Recognition of an AbrB family transcriptional regulator by an antibody Fv

The surface that this antibody covers on its target, an AbrB family transcriptional regulator, combines strands bearing exposed hydrophobic side chains with an arginine-rich loop and a second loop that presents a proline and an aspartate. All structures and outcomes described here come from computation, and none from measurement.

Target sequence: MEKDSPRALAPTSTTFLDTRFRNRVVIFPDGSMLYVSKGEAVAQTASHVEYLDAHPDFKRLEDRA

Starting binder: VH: EVQLVQSGAEVKKPGESLKISCKGSGYTFTNGPIGWVRQMPGKGLEWMGIIDPRNSDTRYSPSFQGQVTISADKSITTAYLQWSSLKASDTAMYYCARFIKLPGGGLVMLWGQGTLVTVSS VL: DIVMTQTPLSSPVTLGQPASISCRSSQSLDDSYGNVALSWLQQRPGQPPRLLIYEVSRRYSGVPDRFSGSGAGTDFTLKISRVEAEDVGVYYCMQISEGPVTFGGGTKVEIK

Predicted starting complex, target first:
């Protein structure tokens, strides 16, 4: 299991597009979960962002107003 | 060990309000969504909706939008399903279910024992 | 919504003989890693649903090895190798790959 120490970061709200499902529940290696809603997932921790950046179904949405 | 314990059976009249509960135990209540499922007498299972107890983000199945309210109180590890005005057609068994990570990484839903709601005049 | 189509509706079996239940989803349940959030539930008479199989083929804790699951994509199967009296009940497939969660219509297993 590639698990770093917990990172107590200020909220980094990064939105990802789920290209496979619209409303799935994503399980992370540390056992935490993230709900995809209407094709979008909002990652709020560095470990979630790192996982989703590497996930072939997910694309980061970087340019939002 | 994760367990979900639901409140006891209810007998109600049409027009009355009702709030039933689903109390979780274990360390993951605030980290995973809780869902509600209806089973009408002699029928299959119907998804009603889901709540993320960390932020109270709630999603309803279209058939149940506006018909029930799903809520949670993470301070007492409890999710709720409530009606403001019951109908006879609300007579059913209601289950709560919880998304859980298992050792080895699988996503499952574990079920409460059910709450029978009977609505009759 | 993903439609889960389950067959047969009723499966009367002789004690000690196998039972096989089919479930088909209206779209693939795979993700790009090959994970498939397809589960099988057992509901004995008068009891809540109980998890038997998750991720297509993995038995949940305490589930006897006479229960097995298989499949991929859109086609899934639950098998009971030797049906016992305690296996009477209704079996549901359930997908949690895509919200809302959806269930098959159920298969009643009964002793004939």
């Amino acid at each position: 299991m590639e698990k770093d120490s917990p990172r107590a970061l200020a909220p980094t709200s990064t939105t990802f597009l789920d290209t496979r499902f619209r409303n799935r529940v994503v399980i992370f290696p540390d056992g935490s979960m993230l709900y995809v809603s209407k094709g979008e997932a909002v990652a709020q921790t560095a470990s979630h962002v790192e996982y989703l950046d590497a996930h072939p179904d997910f694309k980061r949405l970087e340019d939002r107003a | 060990e994760v367990q979900l314990v639901q409140s006891g059976a209810e007998v109600k009249k049409p027009g009355e309000s009702l709030k039933i509960s689903c109390k979780g135990s274990g360390y993951t209540f605030t980290n995973g969504p809780i869902g509600w499922v209806r089973q009408m007498p002699g029928k299959g299972l119907e998804w009603m909706g889901i709540i993320d107890p960390r932020n109270s983000d709630t999603r309803y199945s279209p058939s149940f939008q506006g018909q029930v309210t799903i809520s949670a109180d993470k301070s007492i590890t409890t999710a709720y399903l409530q009606w403001s005005s019951l109908k006879a057609s609300d007579t059913a068994m209601y289950y709560c279910a919880r998304f859980i990570k298992l050792p080895g990484g699988g996503l499952v839903m574990l079920w409460g024992q059910g709450t029978l709601v009977t609505v009759s005049s | 919504d993903i439609v889960m189509t389950q067959t047969p509706l009723s499966s009367p079996v002789t004690l000690g003989q196998p039972a096989s239940i089919s479930c088909r989803s209206s779209q693939s349940l795979d993700d790009s890693y090959g994970n498939v959030a397809l589960s099988w539930l057992q509901q004995r008479p008068g009891q809540p649903p109980r998890l038997l199989i998750y991720e297509v083929s993995r038995r949940y804790s305490g589930v006897p090895d006479r229960f097995s699951g298989s499949g991929a994509g859109t086609d899934f199967t639950l098998k009971i190798s030797r049906v016992e009296a305690e296996d009477v009940g209704v079996y549901y497939c359930m997908q949690i790959s895509e919200g809302p969660v959806t269930f098959g219509g159920g298969t009643k297993v009964e002793i004939k």

Binder residues carry the prefix H: (heavy chain) or L: (light chain), and target residues carry none. Numbering is sequential along each chain.

In the starting design, the heavy chain rests on the strands at Ile27, Met33 and Tyr35. CDR-L3 holds the loop from Phe21 to Asn23, while CDR-L1 reaches Arg20 and the stretch from Ala54 to Asp57. Each candidate is made from the current lead, initially this design, and compared with it.

1. With H:Lys101 to Arg and L:Leu29 to Ile, predicted binding is essentially unchanged, and neither mutation is kept. The CDR-H3 lysine lies against Ile27, and arginine retains that contact while reaching Pro29 and hydrogen bonding to the Ile27 backbone. Either residue at L:29 only grazes Phe21. The added contacts bring no evident benefit in this pairing.

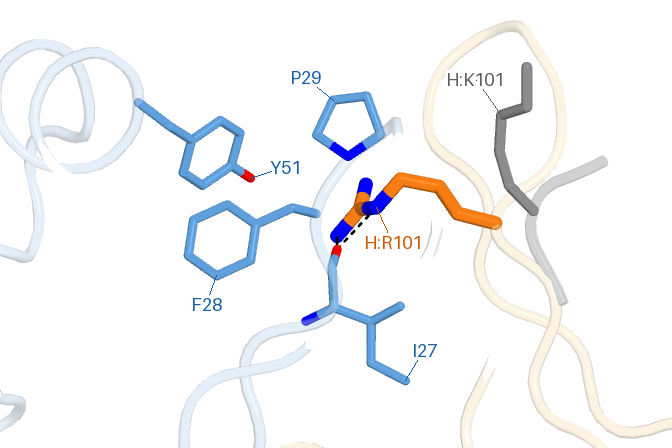
H:Lys101 to Arg near Ile27 and Pro29, with the old side chain gray, the new one orange and target residues blue. In every panel, a dashed line is a polar contact in that particular model; some don't hold up in repeat predictions, and the text doesn't count them.

2. The candidate carrying L:Leu29 to Ile, L:Glu98 to Arg and L:Gly99 to Arg is predicted to bind far more weakly and is dropped. In the current lead, L:Glu98 hydrogen bonds to the backbone of Arg22 and Asn23, and L:Gly99 pairs its backbone with that of Asn23. The candidate cannot be placed reliably, but repulsion between the new arginines and this basic loop is a plausible cause.

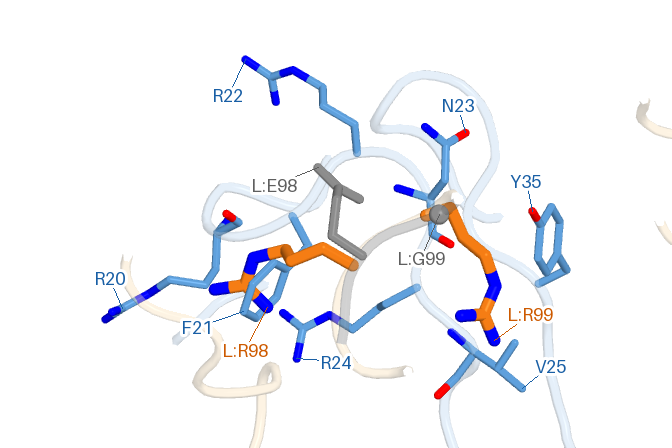
L:Glu98 to Arg and L:Gly99 to Arg, overlaid on the earlier pose beside Arg20 through Val25.

3. Together, L:Ser32 to Asp and L:Ser97 to Arg are expected to hurt greatly, so the current lead stands. L:Ser32 hydrogen bonds to Arg20 and Asp57, and L:Ser97 rests on Phe21. No dependable model of the new complex emerges. The aspartate may repel Asp57, and the arginine may crowd Phe21.

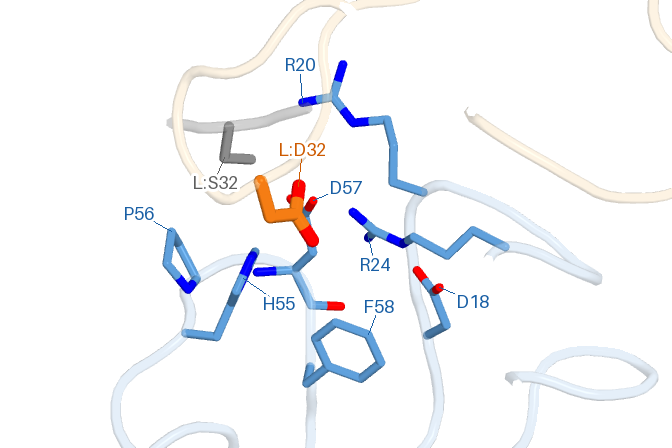
L:Ser32 to Asp, overlaid on the earlier pose near Arg20, Pro56 and Asp57.

4. Predicted affinity decreases with H:Leu107 to Tyr and L:Glu98 to Asn, and both are discarded. One replaces an aliphatic partner of Ile27 with a bulky ring, and the other removes a negative charge beside Arg22. Either could be responsible, and the resulting pose is too uncertain to decide.

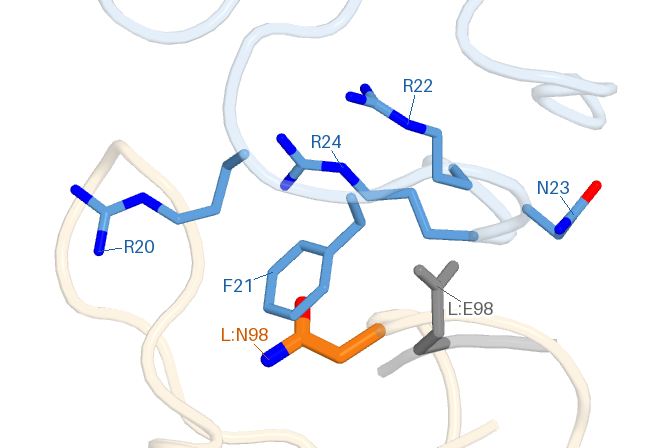
L:Glu98 to Asn, overlaid on the earlier pose beside Phe21, Arg22 and Asn23.

5. The combination of H:Asn31 to Trp, L:Gln27 to Thr and L:Ser32 to Lys is computed to be unfavorable and is set aside. Of the original residues, only the serine engages the target closely. A long, positive lysine may fit poorly beside Arg20, although there is no trustworthy pose to confirm this.

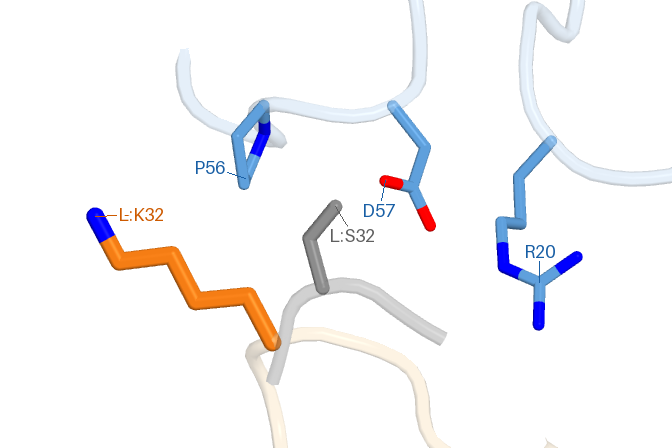
L:Ser32 to Lys with Arg20, Pro56 and Asp57.

6. Predicted binding is improved by L:Asp30 to Glu and L:Gly99 to Glu, and this candidate becomes the current lead. L:30, previously a marginal contact, gains a backbone hydrogen bond with Arg20. L:Glu99 preserves the backbone pairing with Asn23 and also packs against it. Elsewhere, H:Gly32 and H:Arg59 gain hydrogen bonds to the backbones of Gly31 and Val36, respectively. Extra negative charge probably suits the basic loop, though neither mutation is tested alone.

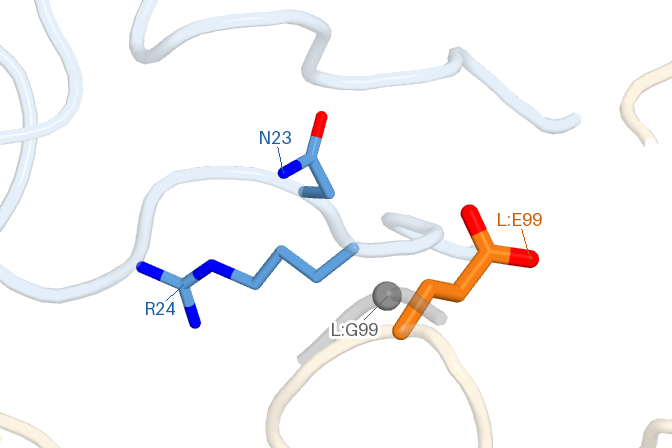
L:Gly99 to Glu beside Asn23 and Arg24.

7. Introducing H:Thr30 to Asn, H:Ile100 to Arg and L:Ser97 to Thr is expected to hurt, and none is retained. H:30 has no stable contact in either form, H:100 loses a glancing contact with Ile27, and threonine meets Phe21 as serine does. H:Phe99 settles onto Ile27, but the bond between H:Gly32 and Gly31 disappears, which may contribute to the decline.

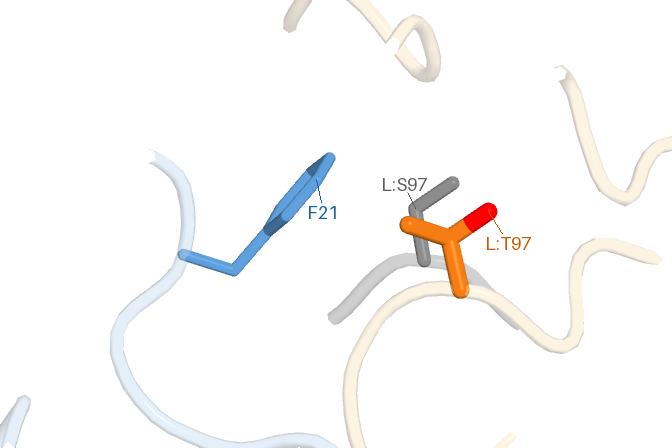
L:Ser97 to Thr beside Phe21.

8. With H:Asp52 to Thr and L:Ser97 to Thr, predicted binding is reduced, leaving the current lead in place. In CDR-H2, H:Asp52 lies against Met33 and Tyr35 and makes a backbone hydrogen bond with the latter. Threonine keeps none of this. H:Gly32, H:Pro33 and H:Ile50 also lose strand contacts, while L:97 stays on Phe21. These losses apparently outweigh gains that include a salt bridge from L:Asp31 to Arg24.

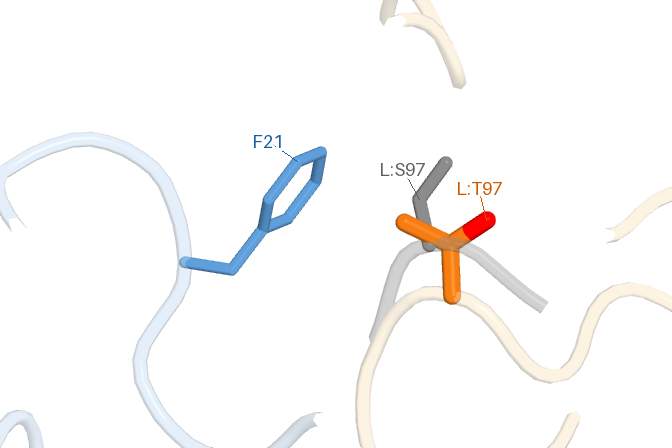
L:Ser97 to Thr and the target's Phe21.

9. Predicted affinity decreases sharply with H:Ile51 to Phe and L:Leu29 to Pro, and the pair is rejected. The original residues merely brush Tyr35 and Phe21, and the candidate has no reliable pose, so contacts do not explain the loss. A larger ring or a rigid proline might distort the binding loops from within.

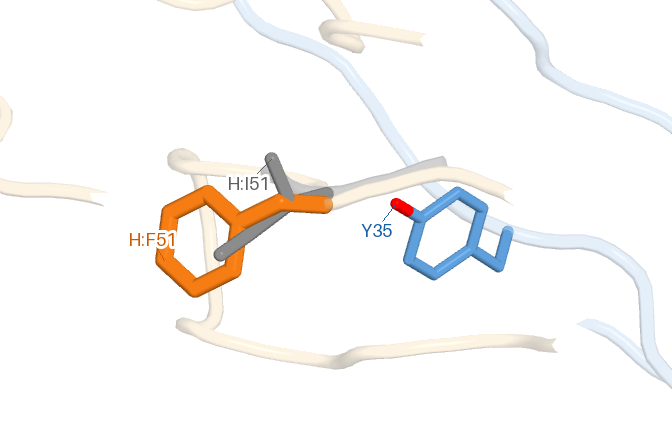
H:Ile51 to Phe, overlaid on the earlier pose near Tyr35.

10. The candidate with H:Lys101 to Arg, H:Leu107 to Ile and L:Ser97 to Ala is predicted to bind more tightly and becomes the current lead. Arginine keeps the hydrogen bond that lysine by now makes to the Ile27 backbone, and it lies along Ile27, Phe28 and Pro29. H:Ile107 maintains contact with Ile27, joined by H:Phe99, and alanine meets Phe21 without needing a hydroxyl. Because the same arginine brings no net gain in candidate 1, the benefit may depend on the other mutations or the altered background.

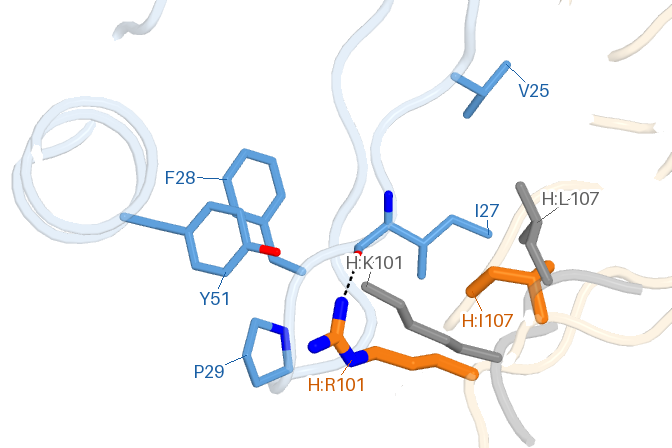
H:Lys101 to Arg and H:Leu107 to Ile around Ile27, Phe28 and Pro29.

11. Pairing H:Asn31 to Gln with L:Glu30 to Pro is computed to be strongly unfavorable, and neither is adopted. H:Asn31 now rests on Gly31, whereas glutamine only skims Asp30. Proline contacts Arg20 and Phe21 but loses the backbone hydrogen bond with Arg20, and nearby L:Ser32 gives up its Pro56 contact and its backbone bond with Asp57. Proline's constrained backbone, which lacks an amide hydrogen, may reshape CDR-L1.

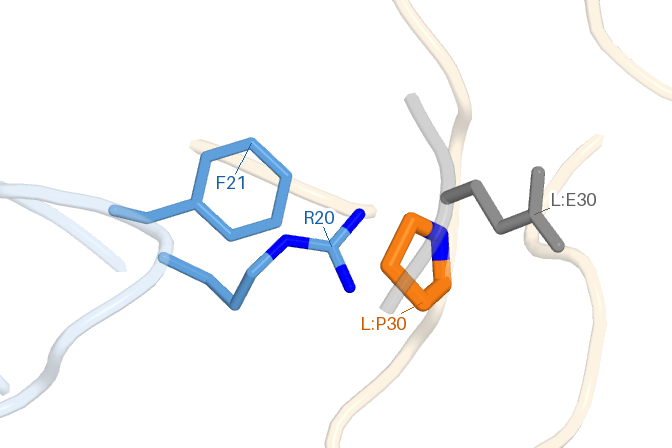
L:Glu30 to Pro beside Arg20 and Phe21.

12. With H:Arg101 to Gln and L:Tyr33 to Asn, predicted binding is greatly reduced, and the current lead stays. Glutamine scarcely reaches Ile27 and Pro29 and loses the backbone hydrogen bond. Asparagine keeps tyrosine's contact with Pro56, but not its packing on His55 or its bond to the Ala54 backbone. H:Asn31 also leaves Gly31. The shorter side chains seem to loosen the hold of both chains.

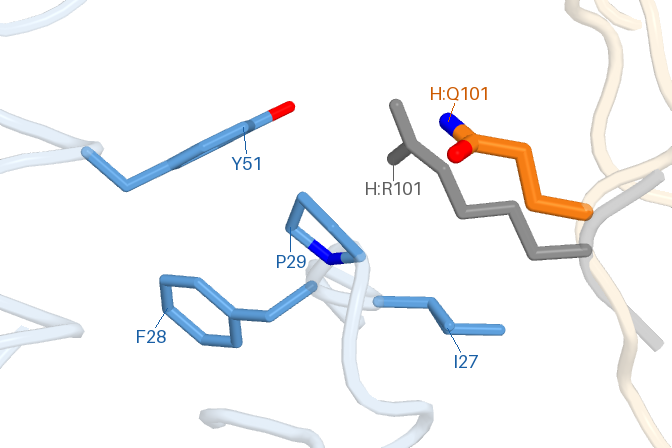
H:Arg101 to Gln with Ile27, Phe28, Pro29 and Tyr51.

13. The mutations H:Asn31 to Leu and L:Ser32 to Tyr are expected to hurt severely and are not carried forward. Leucine trades packing on Gly31 for faint contacts around it. Tyrosine retains the Pro56 contact and the backbone bond with Asp57, but loses serine's side-chain bond to that aspartate. Compact polar residues may fit these sites better.

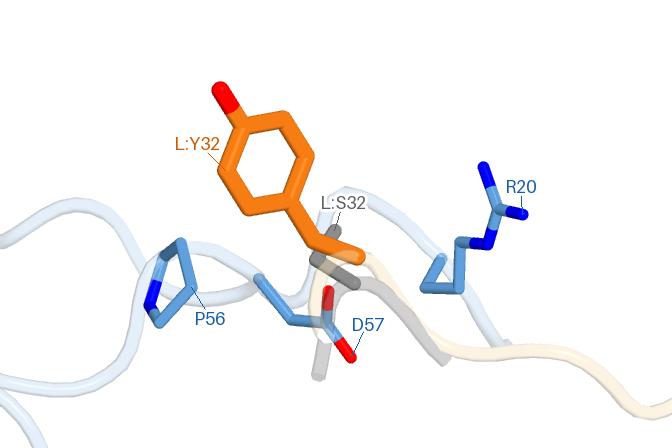
L:Ser32 to Tyr among Arg20, Pro56 and Asp57.

14. A candidate bearing H:Arg101 to Tyr and L:Leu29 to Ile is predicted to bind much more weakly and is dropped. Tyrosine still covers Ile27 through Pro29 but makes no hydrogen bond to the Ile27 backbone, and H:Asn31 loses Gly31. L:29 remains peripheral. This suggests that packing alone cannot replace the arginine, although the light-chain mutation may contribute.

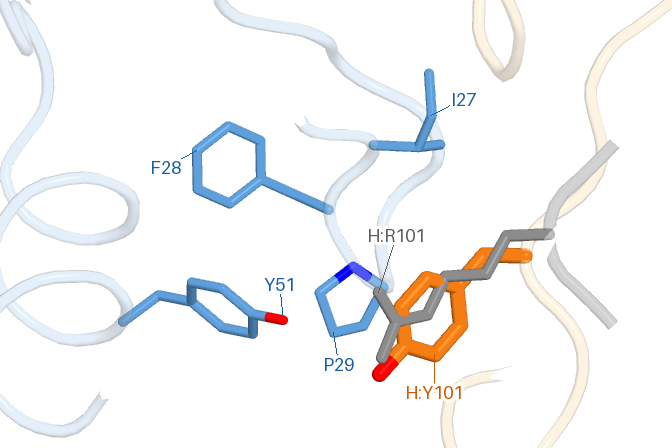
H:Arg101 to Tyr with Ile27, Phe28, Pro29 and Tyr51.

15. Predicted affinity increases with H:Thr58 to Val and L:Glu98 to Asp, and both are kept. H:58 has only slight contact with Tyr35 before and after. The shorter acid gives up packing on Arg22 but adds the Arg24 backbone to its hydrogen-bond partners, Arg22 and Asn23. In and around CDR-H2, new backbone-mediated bonds join H:Ile50 to Tyr35, H:Arg54 to Asp30 and H:Arg59 to Asn23. Aspartate may seat its carboxylate better against the loop's amides, and valine may act indirectly.

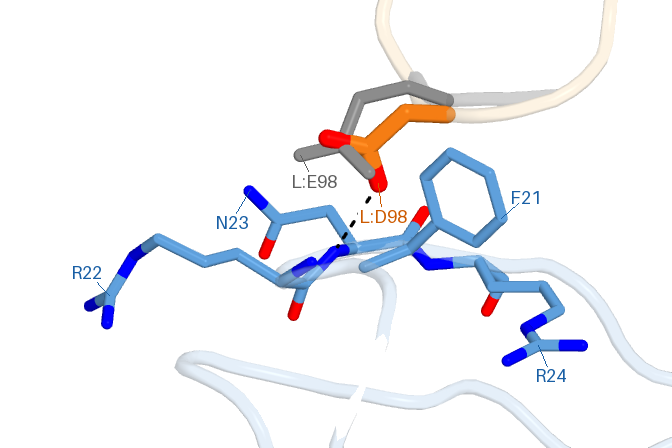
L:Glu98 to Asp beside Phe21, Arg22, Asn23 and Arg24.

Candidate 15 is the best design overall, with a confidently modelled interface and predicted binding far better than at the start. It carries H:Thr58 to Val, H:Lys101 to Arg, H:Leu107 to Ile, L:Asp30 to Glu, L:Ser97 to Ala, L:Glu98 to Asp and L:Gly99 to Glu.

Final binder: VH: EVQLVQSGAEVKKPGESLKISCKGSGYTFTNGPIGWVRQMPGKGLEWMGIIDPRNSDVRYSPSFQGQVTISADKSITTAYLQWSSLKASDTAMYYCARFIRLPGGGIVMLWGQGTLVTVSS VL: DIVMTQTPLSSPVTLGQPASISCRSSQSLEDSYGNVALSWLQQRPGQPPRLLIYEVSRRYSGVPDRFSGSGAGTDFTLKISRVEAEDVGVYYCMQIADEPVTFGGGTKVEIK

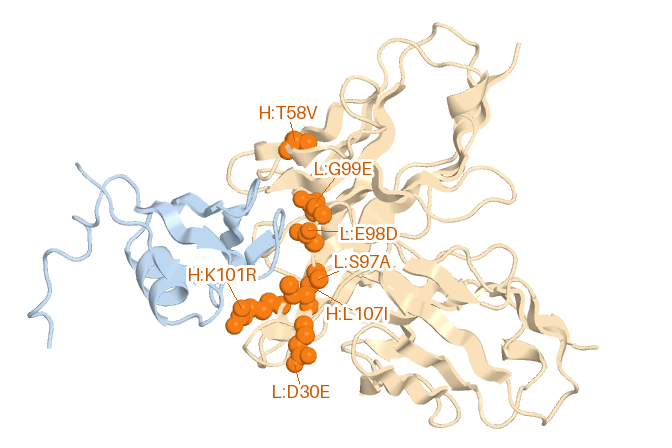
The final complex, with the target pale blue, the binder pale orange and side chains that differ from the start as orange spheres.

The predictions favor a binder that hydrogen bonds to this target's exposed backbone while covering its hydrophobic side chains. At the loop from Arg20 to Arg24, they favor acidic residues (L:Glu30, L:Asp98 and L:Glu99), with a small L:Ala97 against Phe21. Along the strands, they favor H:Arg101, which both packs and bonds, an aliphatic H:107 on Ile27, H:Asn31 on Gly31, and H:Pro33, H:Ile50, H:Asp52 and H:Arg59 around Met33 and Tyr35. From His55 to Asp57, they favor the small hydroxyl side chain of L:Ser32 and the ring of L:Tyr33.

They disfavor arginines at L:97 to L:99, threonine at L:97, charged or bulky residues at L:32, and proline at L:29 or L:30. Because every candidate combines mutations, each single-position preference remains an inference.